The target is a ribosomal subunit interface protein from Candidatus Magasanikbacteria, possibly just one domain of it: MRIIITGRGVDLTDAIESYVSRKLNTLERFFSGIIQADVMLGKATNHHHKGRIFFAECKLKVPGKDLFSRQDASSVYEALDLLRAQLERELKKRKVKLRGVEKKNKRTLRKSKEYTPQSDY

The starting binder is a nanobody: QVQLQESGGGLVQAGGSLRLSCAASGYPVSSFNMGWYRQAPGKEREFVAAISRTDTLIYADSVKGRFTISRDNAKNTVYLQMNSLKPEDTAVYYCAAGERLNFERAYWGQGTQVTVSS

Backbone model:
Amino acid sequence: MRIIITGRGVDLTDAIESYVSRKLNTLERFFSGIIQADVMLGKATNHHHKGRIFFAECKLKVPGKDLFSRQDASSVYEALDLLRAQLERELKKRKVKLRGVEKKNKRTLRKSKEYTPQSDY
Amino acid sequence: QVQLQESGGGLVQAGGSLRLSCAASGYPVSSFNMGWYRQAPGKEREFVAAISRTDTLIYADSVKGRFTISRDNAKNTVYLQMNSLKPEDTAVYYCAAGERLNFERAYWGQGTQVTVSS
Repeated sequence: MRIIITGRGVDLTDAIESYVSRKLNTLERFFSGIIQADVMLGKATNHHHKGRIFFAECKLKVPGKDLFSRQDASSVYEALDLLRAQLERELKKRKVKLRGVEKKNKRTLRKSKEYTPQSDY
Repeated sequence: QVQLQESGGGLVQAGGSLRLSCAASGYPVSSFNMGWYRQAPGKEREFVAAISRTDTLIYADSVKGRFTISRDNAKNTVYLQMNSLKPEDTAVYYCAAGERLNFERAYWGQGTQVTVSS
């Protein structure tokens, strides 16, 4: 998939880019057809100072409605781990929905074909 | 030695578009992280966008959704498509080729002027 990273108040290092790429590319194991991941990494604007001063957001462009997650954490790396876990759960749910629709359509088509005479055109 | 030549700068009205080009010679652009920086008069040079060796796209928050970086390895050229330009985008734009995404000890072009009028 295509990966886009935007930084807000954090330096985007080679280590961060590599971590994002490795973590998000593993999502393709759970869902085919992920086009793009739009990632925002930054510092939380309100600075609550409870150790959760970083955030990661991601919008996954997939067929149909995009998926979105935002996670706050004590580091960019922890926020990315939480983000990937949430996106994995959402992708699995989307996959189950699509399989259910596919099975329903297949049964409907089969029943329609049972009433149609053999194609002897 | 890598040589970088920017082009495509100019004067444009706010809301307009420009495409900057950075032609490289000496080494393939695919061997580097390629980036764009800009510097307005009296200000520090600031990061705009980059494309990593692995084709990850990286943007400053101020240009996200308006600017698009791309690379054409066959032409050994990097582009910056700039849409919805604002007067605040007025600067000299520099192309950079670096081993690191922080562009320390990078190769730099001489820059191209972009001026956005109200």

The site comprises target strand residues Arg2 to Arg8, Asp38 and Met40, loop residues Leu12 and Thr13, and helix residues Asp14, Glu17, Ser18 and Ser21. The nanobody's CDR2 pairs with the first strand, backbone to backbone, and also reaches Glu17, while CDR3 rests near Asp14. Numbering is sequential along each chain, with no antibody scheme.

Every structure here, and every gain, loss or tie, is computed rather than measured. Each step mutates the incumbent, the best nanobody so far.

Step 1. Leu101 in CDR3 packs against the target's Thr13, Asp14 and Glu17, and makes a backbone hydrogen bond to Asp14. What does Leu101Phe do?

Result: It is predicted to impair binding severely. Phenylalanine keeps the Asp14 bond but leaves Thr13, and the binder's Ser52 and Thr54 lose their hydrogen bonds to Glu17. The rigid ring probably disturbs this polar cluster.

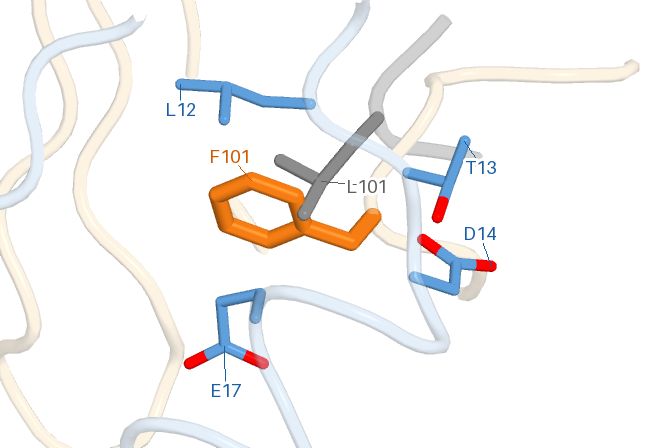
Leu101Phe beside target Leu12, Thr13, Asp14 and Glu17, with the old side chain gray, the new one orange and target residues blue. The close-ups each come from a single predicted structure, whose polar contacts are dashed; a bond that most other predictions lack is treated as absent in the text.

Step 2. Tyr59 in CDR2 packs on target Ile4 and pairs its backbone with Ile5 and Gly7. How does Tyr59His compare?

Result: The two are about level by the score, so tyrosine stays. Histidine retains only the Ile5 bond, while the binder's Asp61 gains contact with Thr6. Tyrosine's packing appears dispensable.

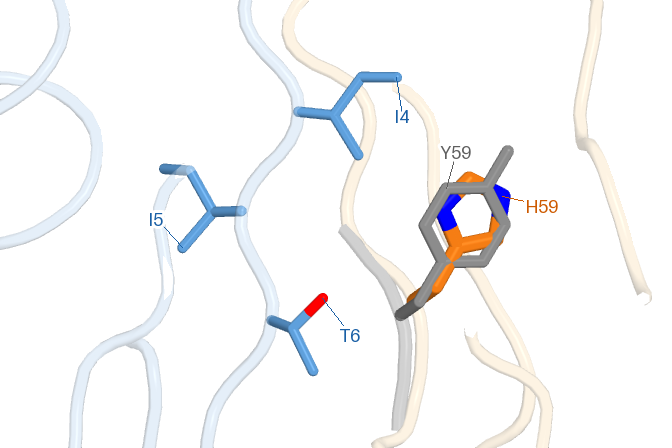
Tyr59His with target Ile4, Ile5 and Thr6.

Step 3. Leu57 in CDR2 pairs its backbone with target Ile3 and Ile5 and packs on Ile4, while Leu101 lies against Thr13, Asp14 and Glu17. What follows from Leu57Trp plus Leu101Met?

Result: The pair is far inferior by the score, and no reliable binding arrangement emerges. Tryptophan may be too bulky beside the strand, but the mutations cannot be judged separately.

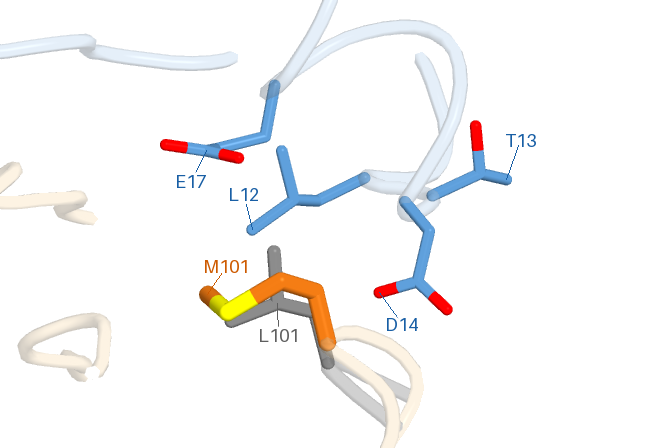
Leu101Met near target Leu12, Thr13, Asp14 and Glu17.

Step 4. Asp55 in CDR2 only grazes target Ile3, whereas Leu57 lies along the strand, against Ile4. How do Asp55Lys and Leu57Gln fare together?

Result: This variant is predicted to bind more weakly. Neither new residue holds a stable contact, the nanobody shifts, and its Ser52 lets go of Glu17. Losing leucine's hydrophobic packing is a plausible cause, though the charge reversal may contribute.

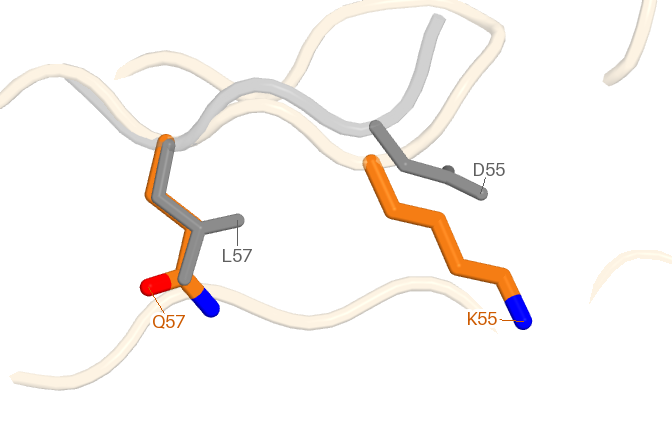
Leu57Gln and Asp55Lys, with the old binder overlaid on the new pose and no target residue close enough to draw.

Step 5. Ser52 in CDR2 hydrogen-bonds to target Glu17. What is the effect of Ser52Phe?

Result: It is expected to reduce affinity sharply, and the model finds no convincing placement for the nanobody. Phenylalanine cannot replace the hydroxyl's bond and probably crowds the glutamate.

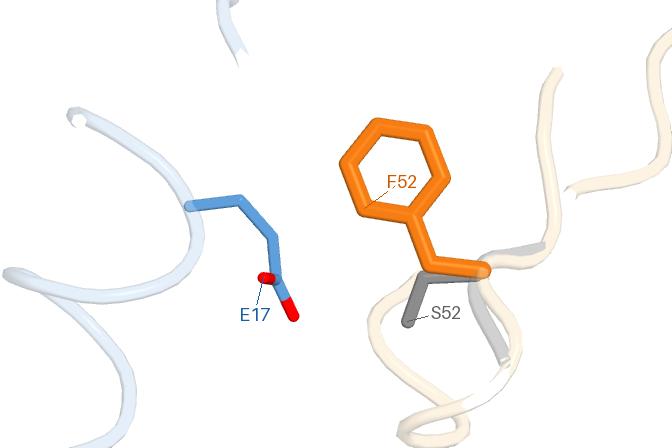
Ser52Phe, overlaid on the earlier design's pose, beside target Glu17.

Step 6. Thr54 in CDR2 also hydrogen-bonds to target Glu17, and its neighbor Asp55 brushes Ile3. What happens with Thr54Arg and Asp55Glu?

Result: The pair is predicted to improve binding and becomes the incumbent. Arg54 forms a salt bridge with Glu17 and packs on Ser18, while Glu55 remains peripheral. The binder's Tyr59 loses its Gly7 bond, and Leu101 its Thr13 contact. A long polar side chain plausibly suits this helix face, but this step alone cannot assign credit.

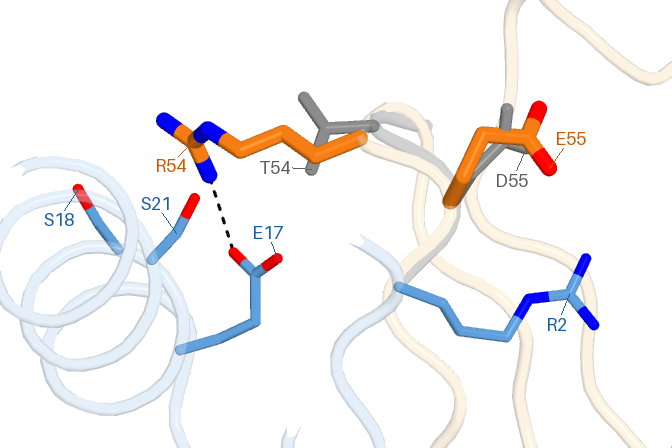
Thr54Arg and Asp55Glu with target Arg2, Glu17, Ser18 and Ser21.

Step 7. Glu55 makes only glancing contact with target Ile3. What does reverting it, Glu55Asp, do?

Result: Predicted binding is essentially unchanged, and Glu55 is retained. Aspartate touches Ile3 just as lightly. Either acid serves, which points to Arg54 as the source of the previous gain.

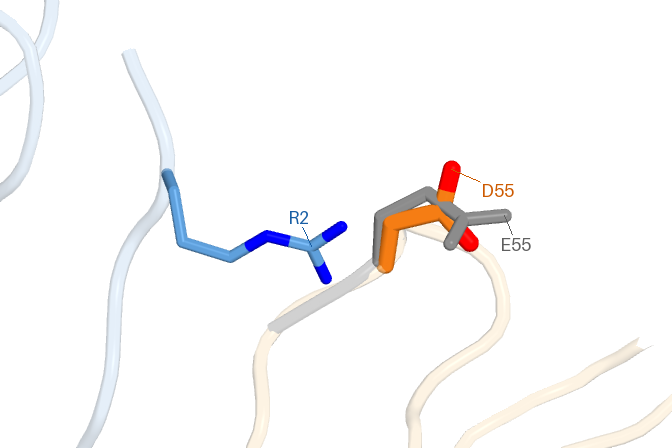
Glu55Asp near target Arg2.

Step 8. Leu101 now packs on target Asp14 and Glu17, with its backbone bonded to Asp14. How does Leu101Gly fare?

Result: The mutation is expected to reduce affinity. Glycine merely skims Leu12 and Asp14, although the binder's Tyr59 regains its Gly7 bond. Taken with step 1, this suggests a space that needs filling, but by something less bulky than a ring.

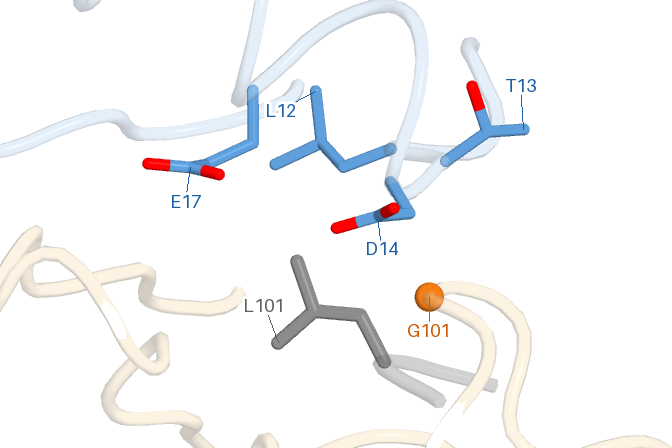
Leu101Gly with target Leu12, Thr13, Asp14 and Glu17.

Step 9. Leu57 bonds to the target's Ile3 and Ile5 through its backbone and covers Ile4 with its side chain. What about Leu57Asn?

Result: The nanobody is predicted to bind much more weakly. Asparagine preserves both backbone bonds but loses the Ile4 packing. New bonds from the binder's Tyr59 and Asp61 to Gly7, and a Lys64 contact with Met40, do not compensate. Strand pairing apparently needs hydrophobic support here.

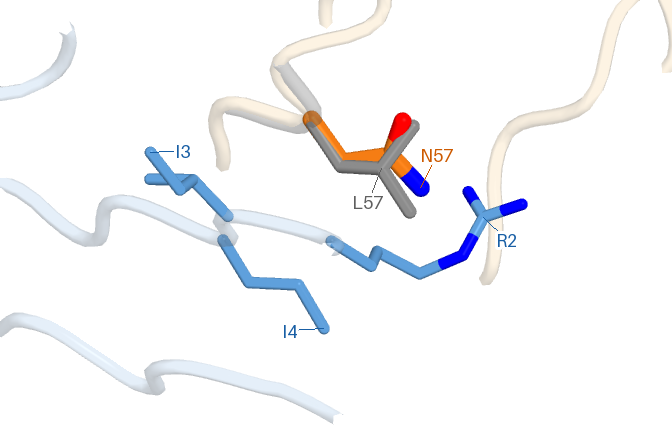
Leu57Asn beside target Arg2, Ile3 and Ile4.

Step 10. Arg54 forms a salt bridge with target Glu17 and leans on Ser18. How does Arg54Leu compare?

Result: It is inferior by the score. Leucine scarcely reaches Glu17, and although the binder gains contacts with Gly7 and Thr13 elsewhere, a nonpolar side chain seems a poor partner for this polar patch.

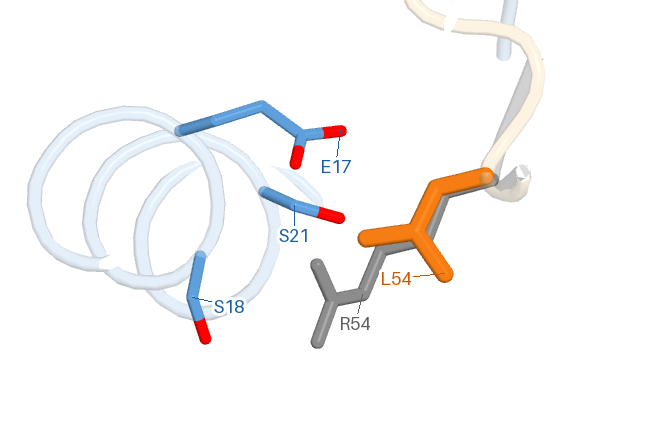
Arg54Leu facing target Glu17, Ser18 and Ser21.

Step 11. Ile58 in CDR2 packs against target Leu12. What does the isomeric swap Ile58Leu do?

Result: It is expected to enhance affinity and joins the incumbent. Leucine contacts both Ile5 and Leu12. The binder's Tyr59 and Asp61 gain backbone bonds to Gly7, and its Arg100 forms a salt bridge with Asp14. Branching one carbon farther from the backbone probably fits this hydrophobic patch better.

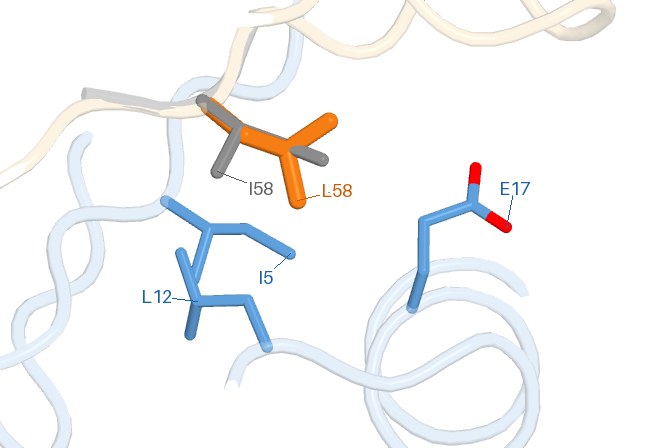
Ile58Leu with target Ile5, Leu12 and Glu17.

Step 12. Leu57 packs on target Ile4, and Leu58 on Ile5 and Leu12. What follows from Leu57Gly with Leu58Ala?

Result: Together they are predicted to impair binding greatly. Gly57 keeps the backbone pairing, but Ala58 hardly meets its partners. The nanobody shifts, its Asp61 loses the Gly7 bond and Arg8 packing, and its Lys64 loses a salt bridge to Asp38. Lost hydrophobic bulk is the likely cause, though each mutation's share is unknown.

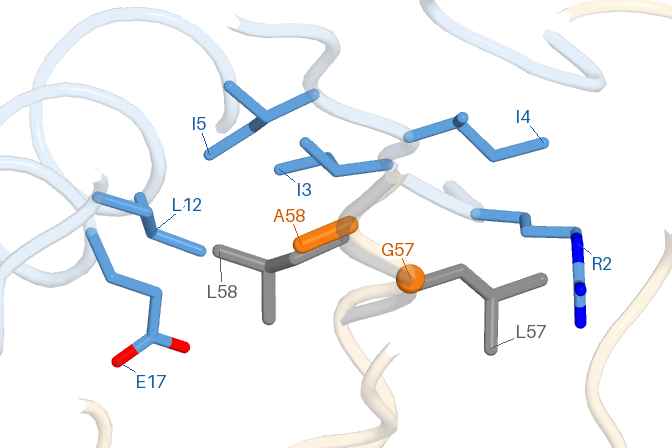
Leu57Gly and Leu58Ala along target Arg2 to Ile5, Leu12 and Glu17.

Step 13. Arg54 still engages the target's Glu17 and Ser18. What is the effect of Arg54Ser?

Result: Little change in affinity is expected, and arginine stays. Serine hydrogen-bonds to Glu17, while the binder's Arg100 loses its Asp14 salt bridge. A neutral polar contact seems sufficient, so the contacts do not explain arginine's earlier advantage over threonine.

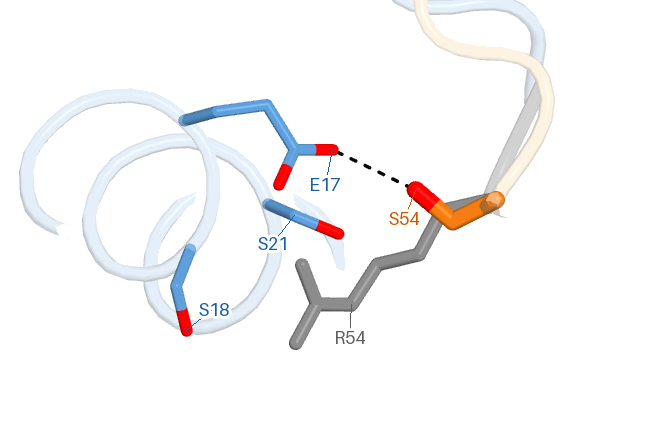
Arg54Ser with target Glu17, Ser18 and Ser21.

Step 14. Arg54 pairs with target Glu17, and Tyr59 packs on Ile4 while bonding to Ile5 and Gly7. How do Arg54Asn and Tyr59Asn fare together?

Result: They roughly tie the incumbent by the score and are not adopted. Asn54 hydrogen-bonds to Glu17, and Asn59 keeps both backbone bonds while packing on Thr6. The binder's Lys64 trades its Asp38 salt bridge for contact with Met40. Position 59 seems to contribute mainly through its backbone.

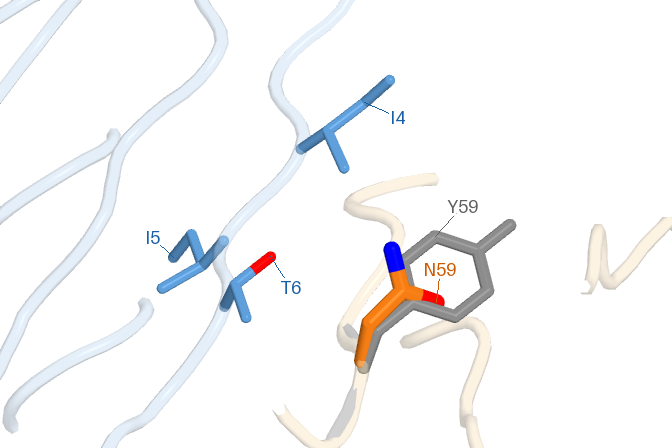
Tyr59Asn beside target Ile4, Ile5 and Thr6.

Step 15. Glu99 in CDR3 sits at the fringe of target Asp14. What does Glu99Leu do?

Result: Binding is predicted to stay much the same, so Glu99 remains. Leucine is equally marginal to Asp14, probably too far out for the lost negative charge to matter.

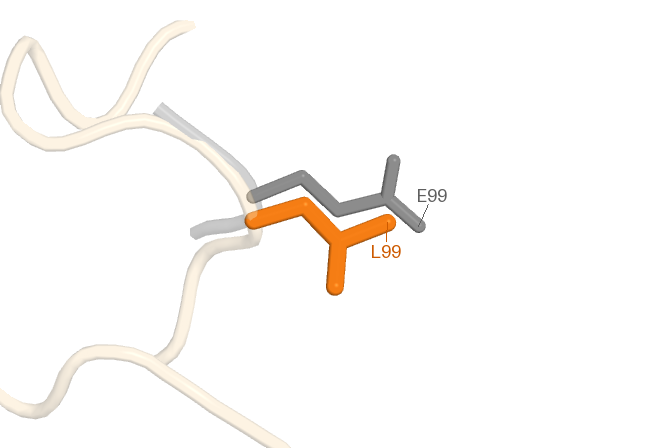
Glu99Leu, with no target residue near enough to be drawn.

Step 16. Arg54 bridges to target Glu17 and packs on Ser18. How does Arg54Lys compare?

Result: The score hardly separates them, and the incumbent stands. Lysine hydrogen-bonds to Ser18 and forms no salt bridge, again suggesting that several polar arrangements suit this spot.

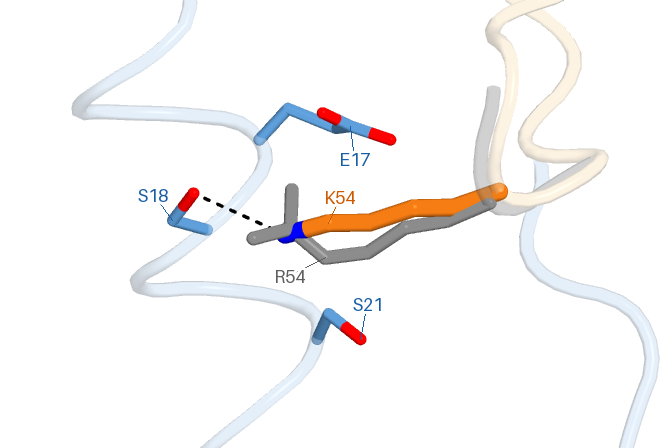
Arg54Lys near target Glu17, Ser18 and Ser21.

The best design is that of step 11, carrying Thr54Arg, Asp55Glu and Ile58Leu. Its interface is modelled with confidence, and it is far superior to the start by the score: QVQLQESGGGLVQAGGSLRLSCAASGYPVSSFNMGWYRQAPGKEREFVAAISRRETLLYADSVKGRFTISRDNAKNTVYLQMNSLKPEDTAVYYCAAGERLNFERAYWGQGTQVTVSS

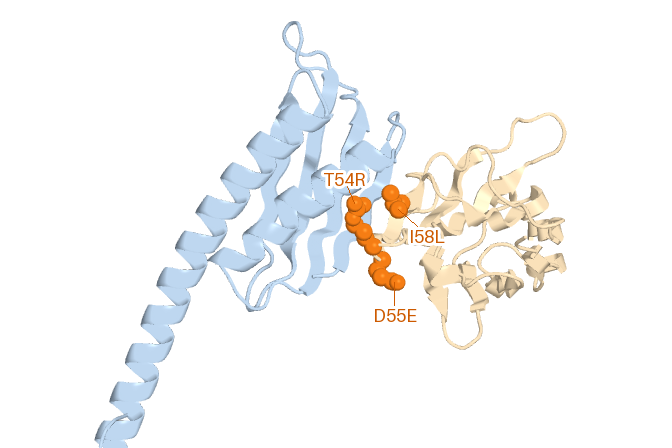
The final complex, with the target pale blue, the binder pale orange and side chains that differ from the start as orange spheres.

The predictions favor a binder that pairs CDR2 with the target's first strand and supports that pairing with two leucines, Leu57 on Ile4 and Leu58 against Ile5 and Leu12. They also favor polar groups around target Glu17: a small serine at binder position 52, and arginine, lysine, serine or asparagine at 54. Leucine is the preferred residue tried at 101, beside target Asp14 and Glu17. Position 59 accepts several side chains, 55 takes either acid, and 99 tolerates leucine. Binder Thr56, Asp61, Lys64 and Arg100 also make contacts but are untested. The changes to avoid, by these predictions, are phenylalanine at 52 or 101, glycine at 101, leucine at 54, a polar residue at 57, and stripping the hydrophobic side chains from 57 and 58 together.